# Reshaping a minibinder for single-stranded DNA-binding protein

A tryptophan sits among the strands of single-stranded DNA-binding protein, offering a binder both a broad aromatic ring and a hydrogen bond donor. Beside it lies a nonpolar patch with charged residues around its edges. Here, an 82-residue helical minibinder is varied against that surface. All structures and binding effects are computed rather than measured, so they may not hold up in an experiment.

Target sequence: MNALKNKVQLIGNLGQDPEIVNMDNGNKLAKFSIATTETYKNAQGERVDDTQWHNVVAWGKTAEIVENYLTKGKQVAVEGKLTHRSYETKEGEKRYITEVRCNELLMLGK

Starting binder: GREELESMPRTYRRYARAGDARKALFIAEAFLDEVEDLPAEDVRAVRRALKALLDSGVVQPPSAGFFREAYRRLSLRDELRQ

Structure prediction before any mutation:
């Protein structure tokens, strides 16, 4: 299935400690956000940081790794796929969510 | 898959009753994500479990938006099969 149809690779740092849910069927679910920062020169020659935030969701064994090893500030490489969802609030406003469903995780030096 | 989706209503109730609104919300978000890949033969069973959760009165904002959207999608899939 999988290789190029929907593939994301990101390297970044956690913004907060992960959120962990233990499912009644024994499975585990983890959520964390990572920041990716790109530095470039703008039209005025100034160095500028462009930081993007990505929500990452992991299940099962990957979620166990997240629970056991990831904390705020940790640098990671994530490979997975994009998911996009929308829902409607009680007030009728449509909200959109984009997440990376994590398939592979590699902890880096920090 | 169906196994996770059928367990999520019970897990949601447990965290919601414990007052852990963040984890309860996360379960609702994950539910909506997981229904996308649900095989057609499992739609009715998962929709029934979700309706029971929605009718129970335990689901509060903001989780309700996610579960209602999942229910809408499952209901459309079920109607198109008929």
């Amino acid at each position: 299935m999988n290789a190029l149809k929907n593939k994301v690779q990101l390297i970044g740092n956690l913004g907060q400690d992960p959120e962990i849910v233990n499912m009644d069927n024994g499975n585990k679910l983890a959520k964390f956000s990572i920041a990716t920062t790109e530095t470039y020169k703008n039209a005025q020659g100034e160095r500028v940081d462009d930081t993007q935030w990505h929500n990452v969701v992991a299940w099962g064994k990957t979620a166990e790794i997240v629970e056991n090893y990831l904390t705020k500030g940790k640098q990671v490489a994530v490979e997975g796929k994009l998911t996009h969802r929308s829902y409607e609030t009680k007030e009728g406003e449509k909200r959109y969510i984009t997440e990376v469903r994590c398939n592979e995780l590699l902890m880096l030096g920090k | 898959g169906r196994e996770e989706l059928e367990s999520m209503p019970r897990t949601y109730r447990r965290y919601a009753r414990a007052g852990d609104a963040r984890k309860a919300l996360f379960i609702a978000e994950a539910f909506l994500d997981e229904v996308e890949d649900l095989p057609a033969e499992d739609v009715r069973a998962v929709r029934r479990a979700l309706k029971a959760l929605l009718d129970s009165g335990v689901v509060q904002p903001p989780s309700a938006g996610f579960f209602r959207e999942a229910y809408r999608r499952l209901s459309l899939r079920d109607e198109l099969r008929q």

The tryptophan is target W59, and binder residues E4, M8 and E34 gather around it. The binder's first helix follows target V21 through N27. Its second helix sets F26 among target V21, L29 and V57 and extends to target R85, while its fourth helix meets target Y87.

Each design is compared with the baseline, meaning the best design so far.

## E to S at position 29

With E to S at position 29, the design is expected to be about as strong a binder as the baseline. In helix 2, the glutamate forms a salt bridge with target K31 but also lies near the negative target E99. Serine gives up both and hydrogen bonds to target R85, so gains and losses may cancel. The baseline keeps E29.

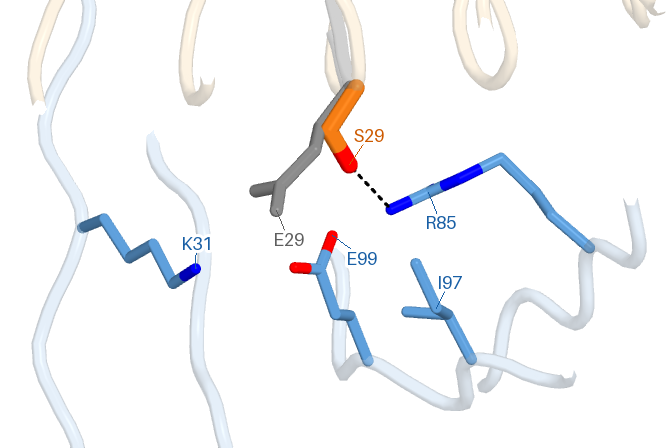
E to S at position 29 near target K31, R85, I97 and E99, with the old side chain gray, the new one orange and target residues blue. In every panel, a dashed line is a polar contact in that particular model; only those that persist from model to model count as bonds in the text.

## L to E at position 32

Changing L to E at position 32 is expected to make a weaker binder, so leucine stays. Both side chains rest against target R85 from helix 2, and glutamate adds a salt bridge to it. Elsewhere, binder K23 loses its bridge to target E19. The new charge pair may not repay that loss and the cost of drawing glutamate out of water.

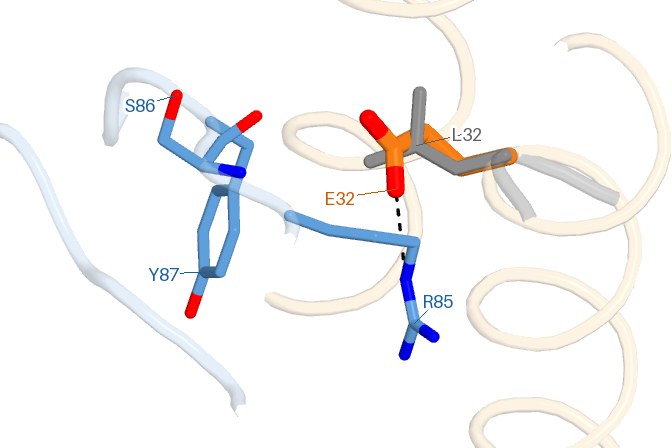
L to E at position 32, with target R85, S86 and Y87.

## R to Y at position 10

R to Y at position 10 leaves predicted binding about the same. The helix 1 arginine lies against target D24, which tyrosine only grazes. Binder T11 gains a hydrogen bond to D24, perhaps making up the difference. The substitution is not kept.

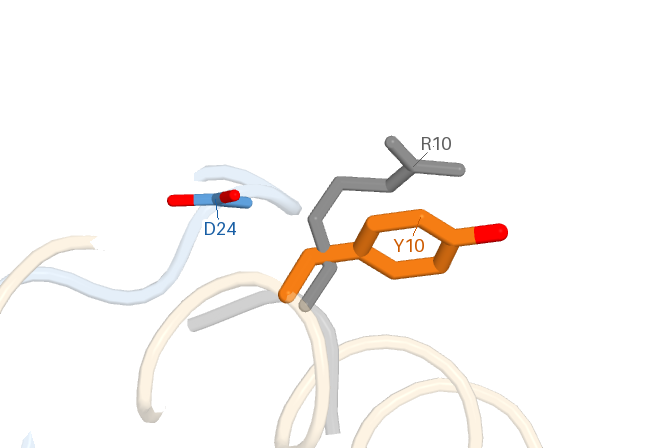
R to Y at position 10, beside target D24.

## E to V at position 4

A similarly strong binder is expected from E to V at position 4, and the baseline stands. Valine loses the glutamate's hydrogen bond to target N27 but maintains contact with target W59. That suggests this bond, near the start of helix 1, is dispensable.

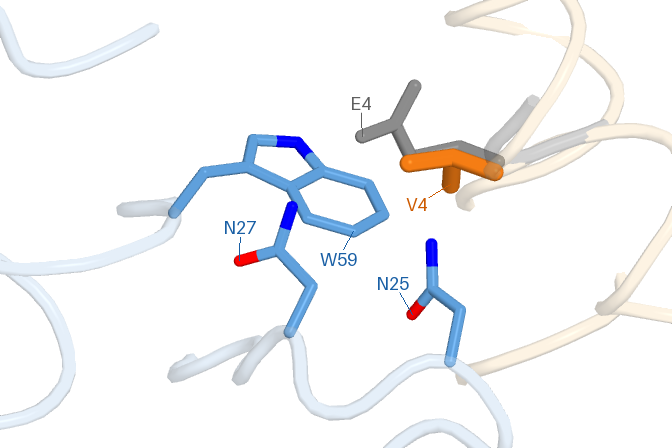
E to V at position 4, with target N25, N27 and W59.

## M to I at position 8

The design with M to I at position 8 is expected to be neither stronger nor weaker as a binder. Methionine reaches from helix 1 to target M23 and W59, while the shorter isoleucine meets only M23. The bridge from binder K23 to target E19 also disappears, so neither lost contact seems essential. M8 remains.

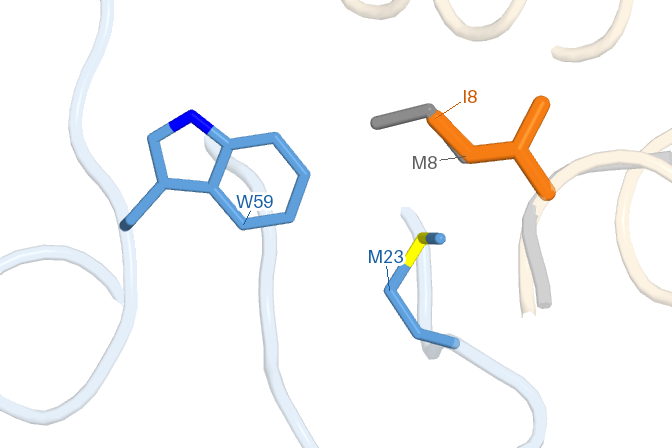
M to I at position 8, with target M23 and W59.

## T to Y at position 11

T to Y at position 11 is expected to give a much weaker binder and is dropped. The helix 1 threonine nestles against target M23 and hydrogen bonds to the backbone of target D24. With tyrosine, the binder cannot be placed reliably. The ring may be too large for this spot, but there are no dependable new contacts to confirm that.

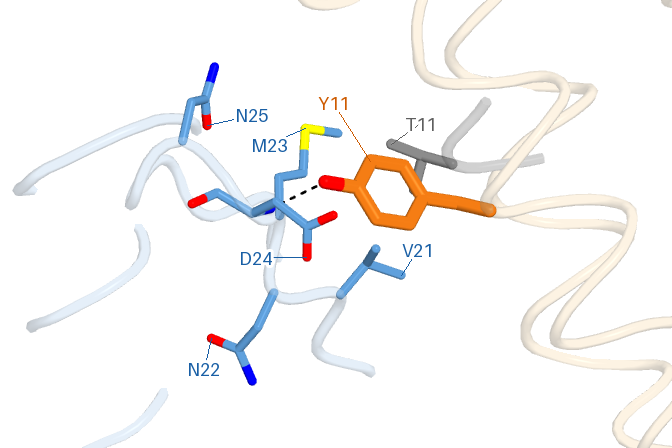
T to Y at position 11, along target V21 through N25.

## R to D at position 68

After R to D at position 68, the design is expected to be a far weaker binder, so R68 stays. This helix 4 arginine only skims target E88, T89 and K90, and the variant's position on the target is uncertain. Such light contact does not explain the large effect, though aspartate might repel E88 or unsettle the helix.

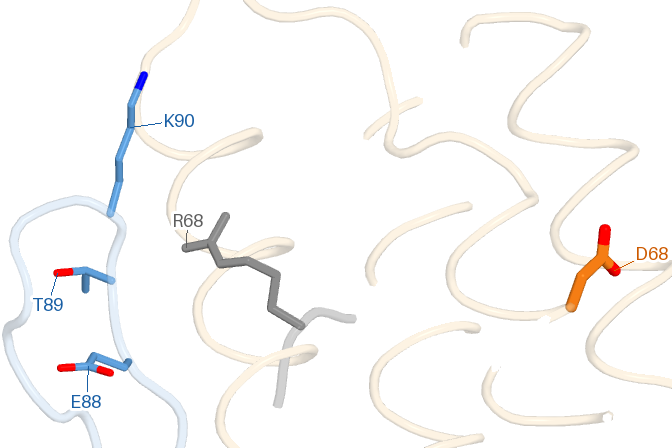
R to D at position 68, with the variant overlaid on the earlier design's pose near target E88, T89 and K90.

## S to R at position 7

Substituting S to R at position 7 yields what is expected to be a weaker binder. Serine in helix 1 sits against target N25, whereas arginine hardly engages it. A small side chain may fit this close approach better, and the baseline retains it.

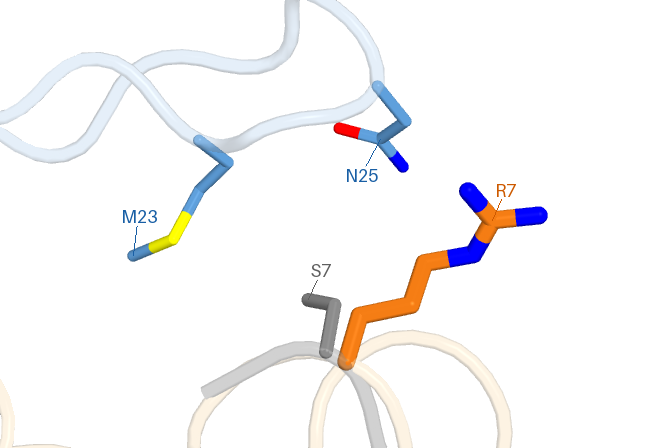
S to R at position 7, near target M23 and N25.

## E to N at position 36

No real change in binding strength is expected from E to N at position 36. Neither residue holds a lasting contact with the target from this part of helix 2, which is consistent with the result. The baseline is unchanged.

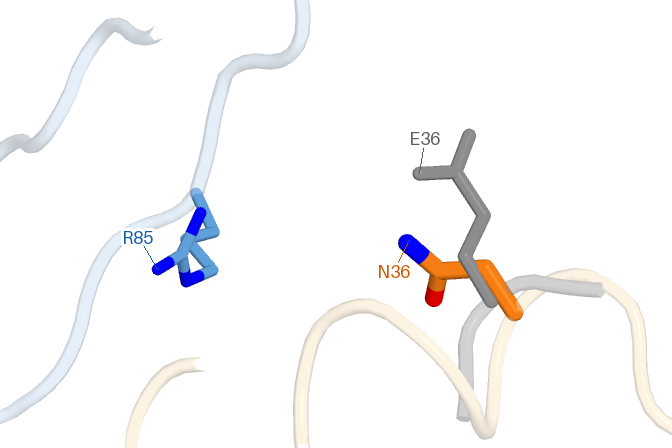
E to N at position 36, with target R85.

## E to Q at position 4 and R to H at position 22

Together, E to Q at position 4 and R to H at position 22 are expected to produce a binder on a par with the baseline. Glutamine preserves the contacts with target N27 and W59 and adds a hydrogen bond to target N25. In helix 2, histidine touches and hydrogen bonds to target E19 in place of arginine's salt bridge, and binder K23 loses its bridge to E19 too. The effects could offset one another. Neither substitution is kept.

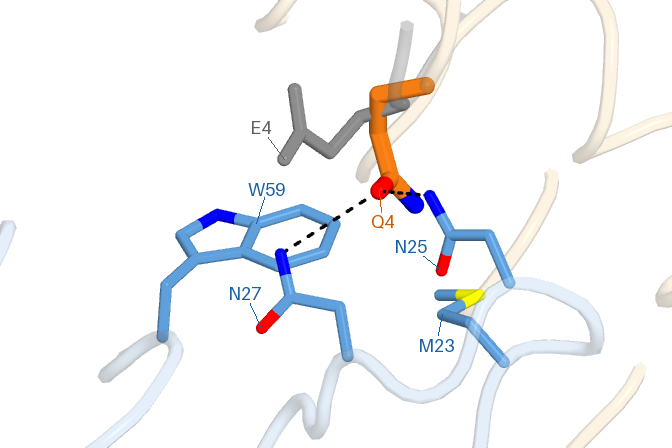
E to Q at position 4, with target M23, N25, N27 and W59.

## E to D at position 3

With E to D at position 3, the design is expected to be a stronger binder and becomes the baseline. Both residues merely brush target N25, so the contacts do not explain the gain. Aspartate often suits the beginning of a helix, making an effect on the binder's own structure one possibility.

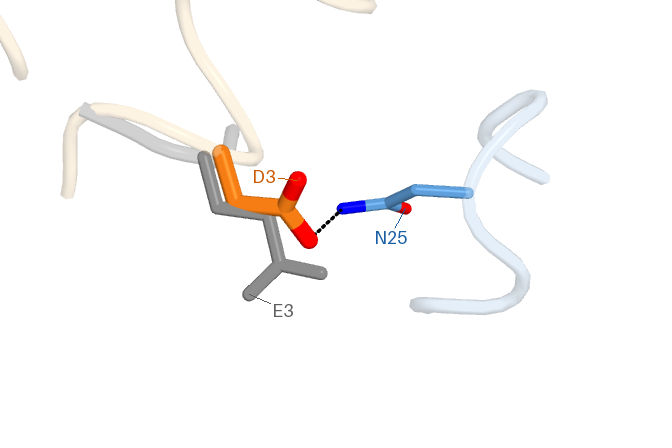
E to D at position 3, near target N25.

## F to L at position 66

A stronger binder is expected from F to L at position 66, which joins D3 in the baseline. The helix 4 phenylalanine contacts target Y87 and I97, while leucine keeps only Y87. The smaller side chain may let the helix settle more comfortably, although the contacts alone do not show why it is favored.

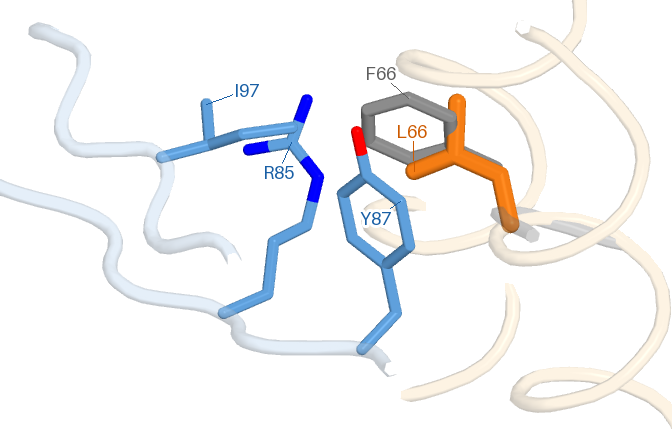
F to L at position 66, with target R85, Y87 and I97.

## A to V at position 30

A to V at position 30 is expected to make a much weaker binder, so alanine stays. From helix 2, alanine rests on target L29, and valine reaches target W59 as well. However, binder E4 loses the hydrogen bond it makes to target N25 in this baseline, and binder K23 and D33 lose their salt bridges to target E19 and R101, respectively. Such scattered losses suggest that the added bulk shifts the whole binder.

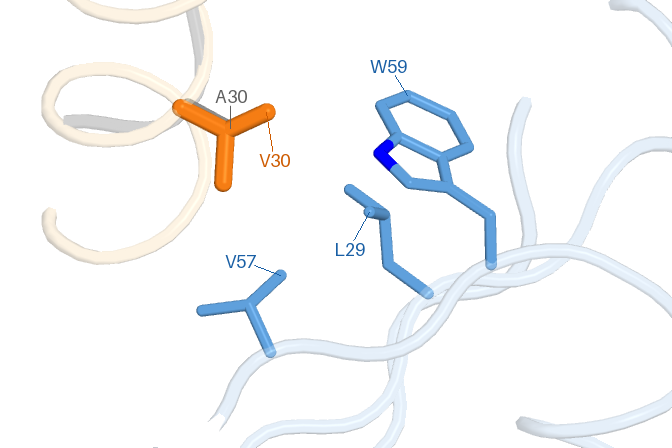
A to V at position 30, with target L29, V57 and W59.

## T to S at position 11

The design carrying T to S at position 11 is expected to be a far weaker binder. Serine retains both the contact with target M23 and the hydrogen bond to the target D24 backbone, leaving no obvious cause. Threonine's extra methyl group may fill a small space or orient the hydroxyl. Taken with the tyrosine result, this suggests a narrow size preference, and T11 remains.

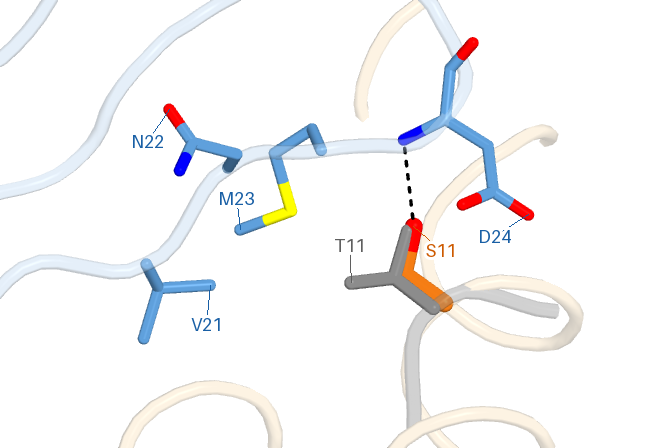
T to S at position 11, along target V21 through D24.

## Q to L at position 60

Changing Q to L at position 60 is expected to give a weaker binder and is not carried forward. This loop position makes no persistent target contact with either side chain. The baseline's backbone hydrogen bond between binder E29 and target R85 is lost, hinting at an indirect effect through the binder's shape.

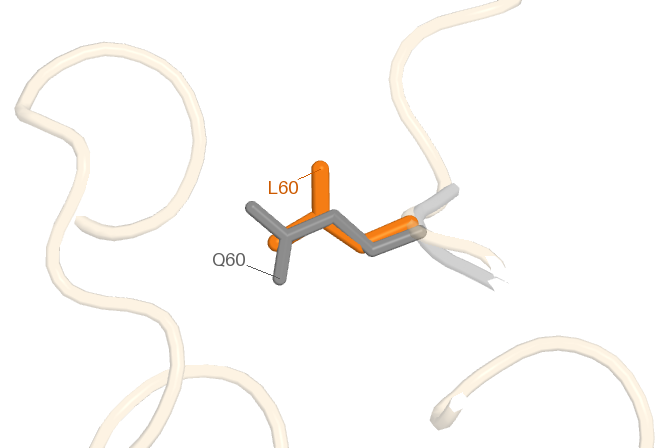
Q to L at position 60, with no target residue near enough to show.

## D to E at positions 33 and 78

Combining D to E at position 33 with D to E at position 78 is expected to make a stronger binder, and both enter the baseline. In helix 2, residue 33 stays against target T83 and R85, but the longer glutamate switches its salt bridge from target R101 to R85. Residue 78 in helix 4 has no stable target contact before or after. The new bridge may help, as may glutamate's greater preference for helices, but neither substitution can be credited alone.

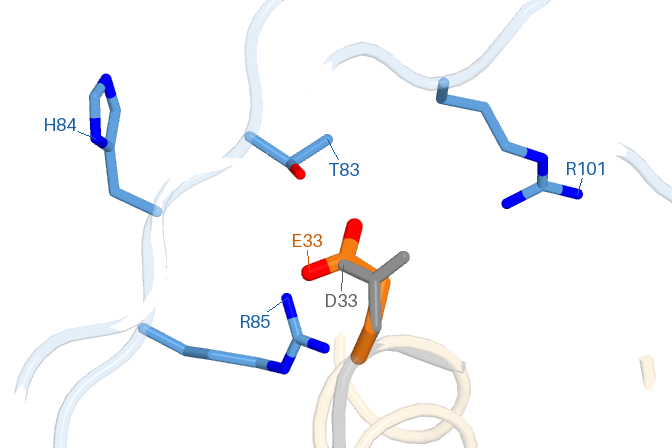
D to E at position 33, with target T83, H84, R85 and R101.

## E to R at position 29

E to R at position 29 is expected to leave the design a weaker binder, so glutamate stays. Arginine keeps the contact that E29 now makes with target I97, but loses the backbone hydrogen bond to target R85. It also replaces the salt bridge to target K31 with a meeting of positive charges. Since serine is tolerated in the earlier baseline, that repulsion or the missing R85 bond may matter more than the lost bridge.

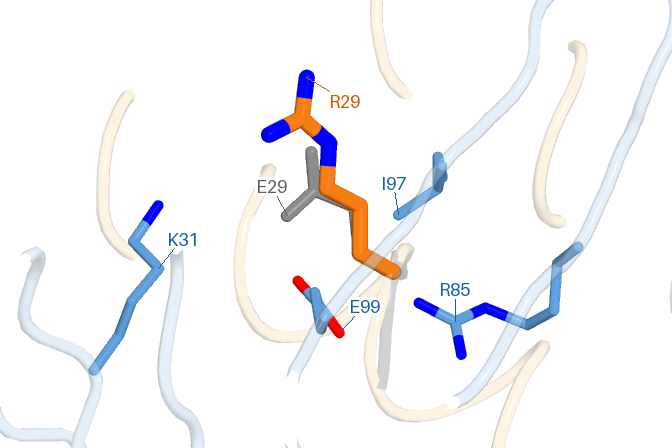
E to R at position 29, with target K31, R85, I97 and E99.

## The resulting binder

The best design carries E to D at position 3, F to L at position 66, and D to E at positions 33 and 78. It is expected to be a much stronger binder than the starting design, and its interface is predicted with confidence.

Final binder: GRDELESMPRTYRRYARAGDARKALFIAEAFLEEVEDLPAEDVRAVRRALKALLDSGVVQPPSAGLFREAYRRLSLREELRQ

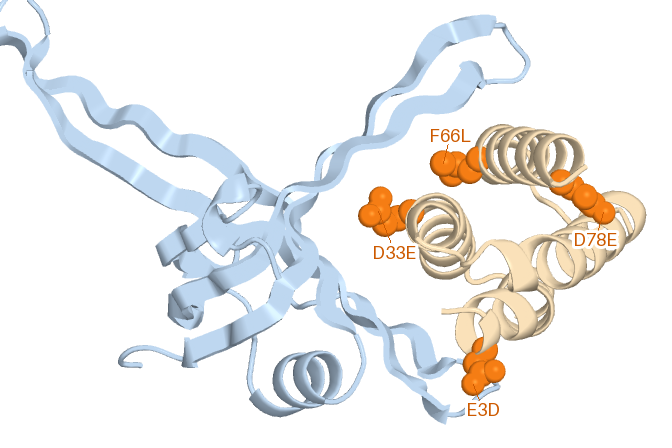
The whole final complex, with the target pale blue, the binder pale orange and side chains that differ from the start as orange spheres.

## What this target wants from a binder

The predictions favor a closely fitted nonpolar center. Binder F26, I27 and A30 cover the patch around target V21 and L29, and position 30 does far better with alanine than with bulkier valine. Along helix 1, binder T11, R14 and Y15 hydrogen bond to the target backbone. Threonine is strongly preferred at position 11 over both serine and tyrosine, and serine is preferred to arginine at position 7. Positions 4, 8 and 10 are more forgiving. The roles of binder R14, Y15, F26 and I27, and of E34 against target W59, rest on modelled contacts alone, since none is varied.

Around target R85 and Y87, the favored binder has leucines at positions 32 and 66 and an acidic side chain at position 33, with E33 supported only in combination with E78. The predictions argue against glutamate at position 32 and a positive charge at position 29, next to target K31. They also favor aspartate at binder position 3 and keeping Q60 and R68, so even positions with little or no target contact need care.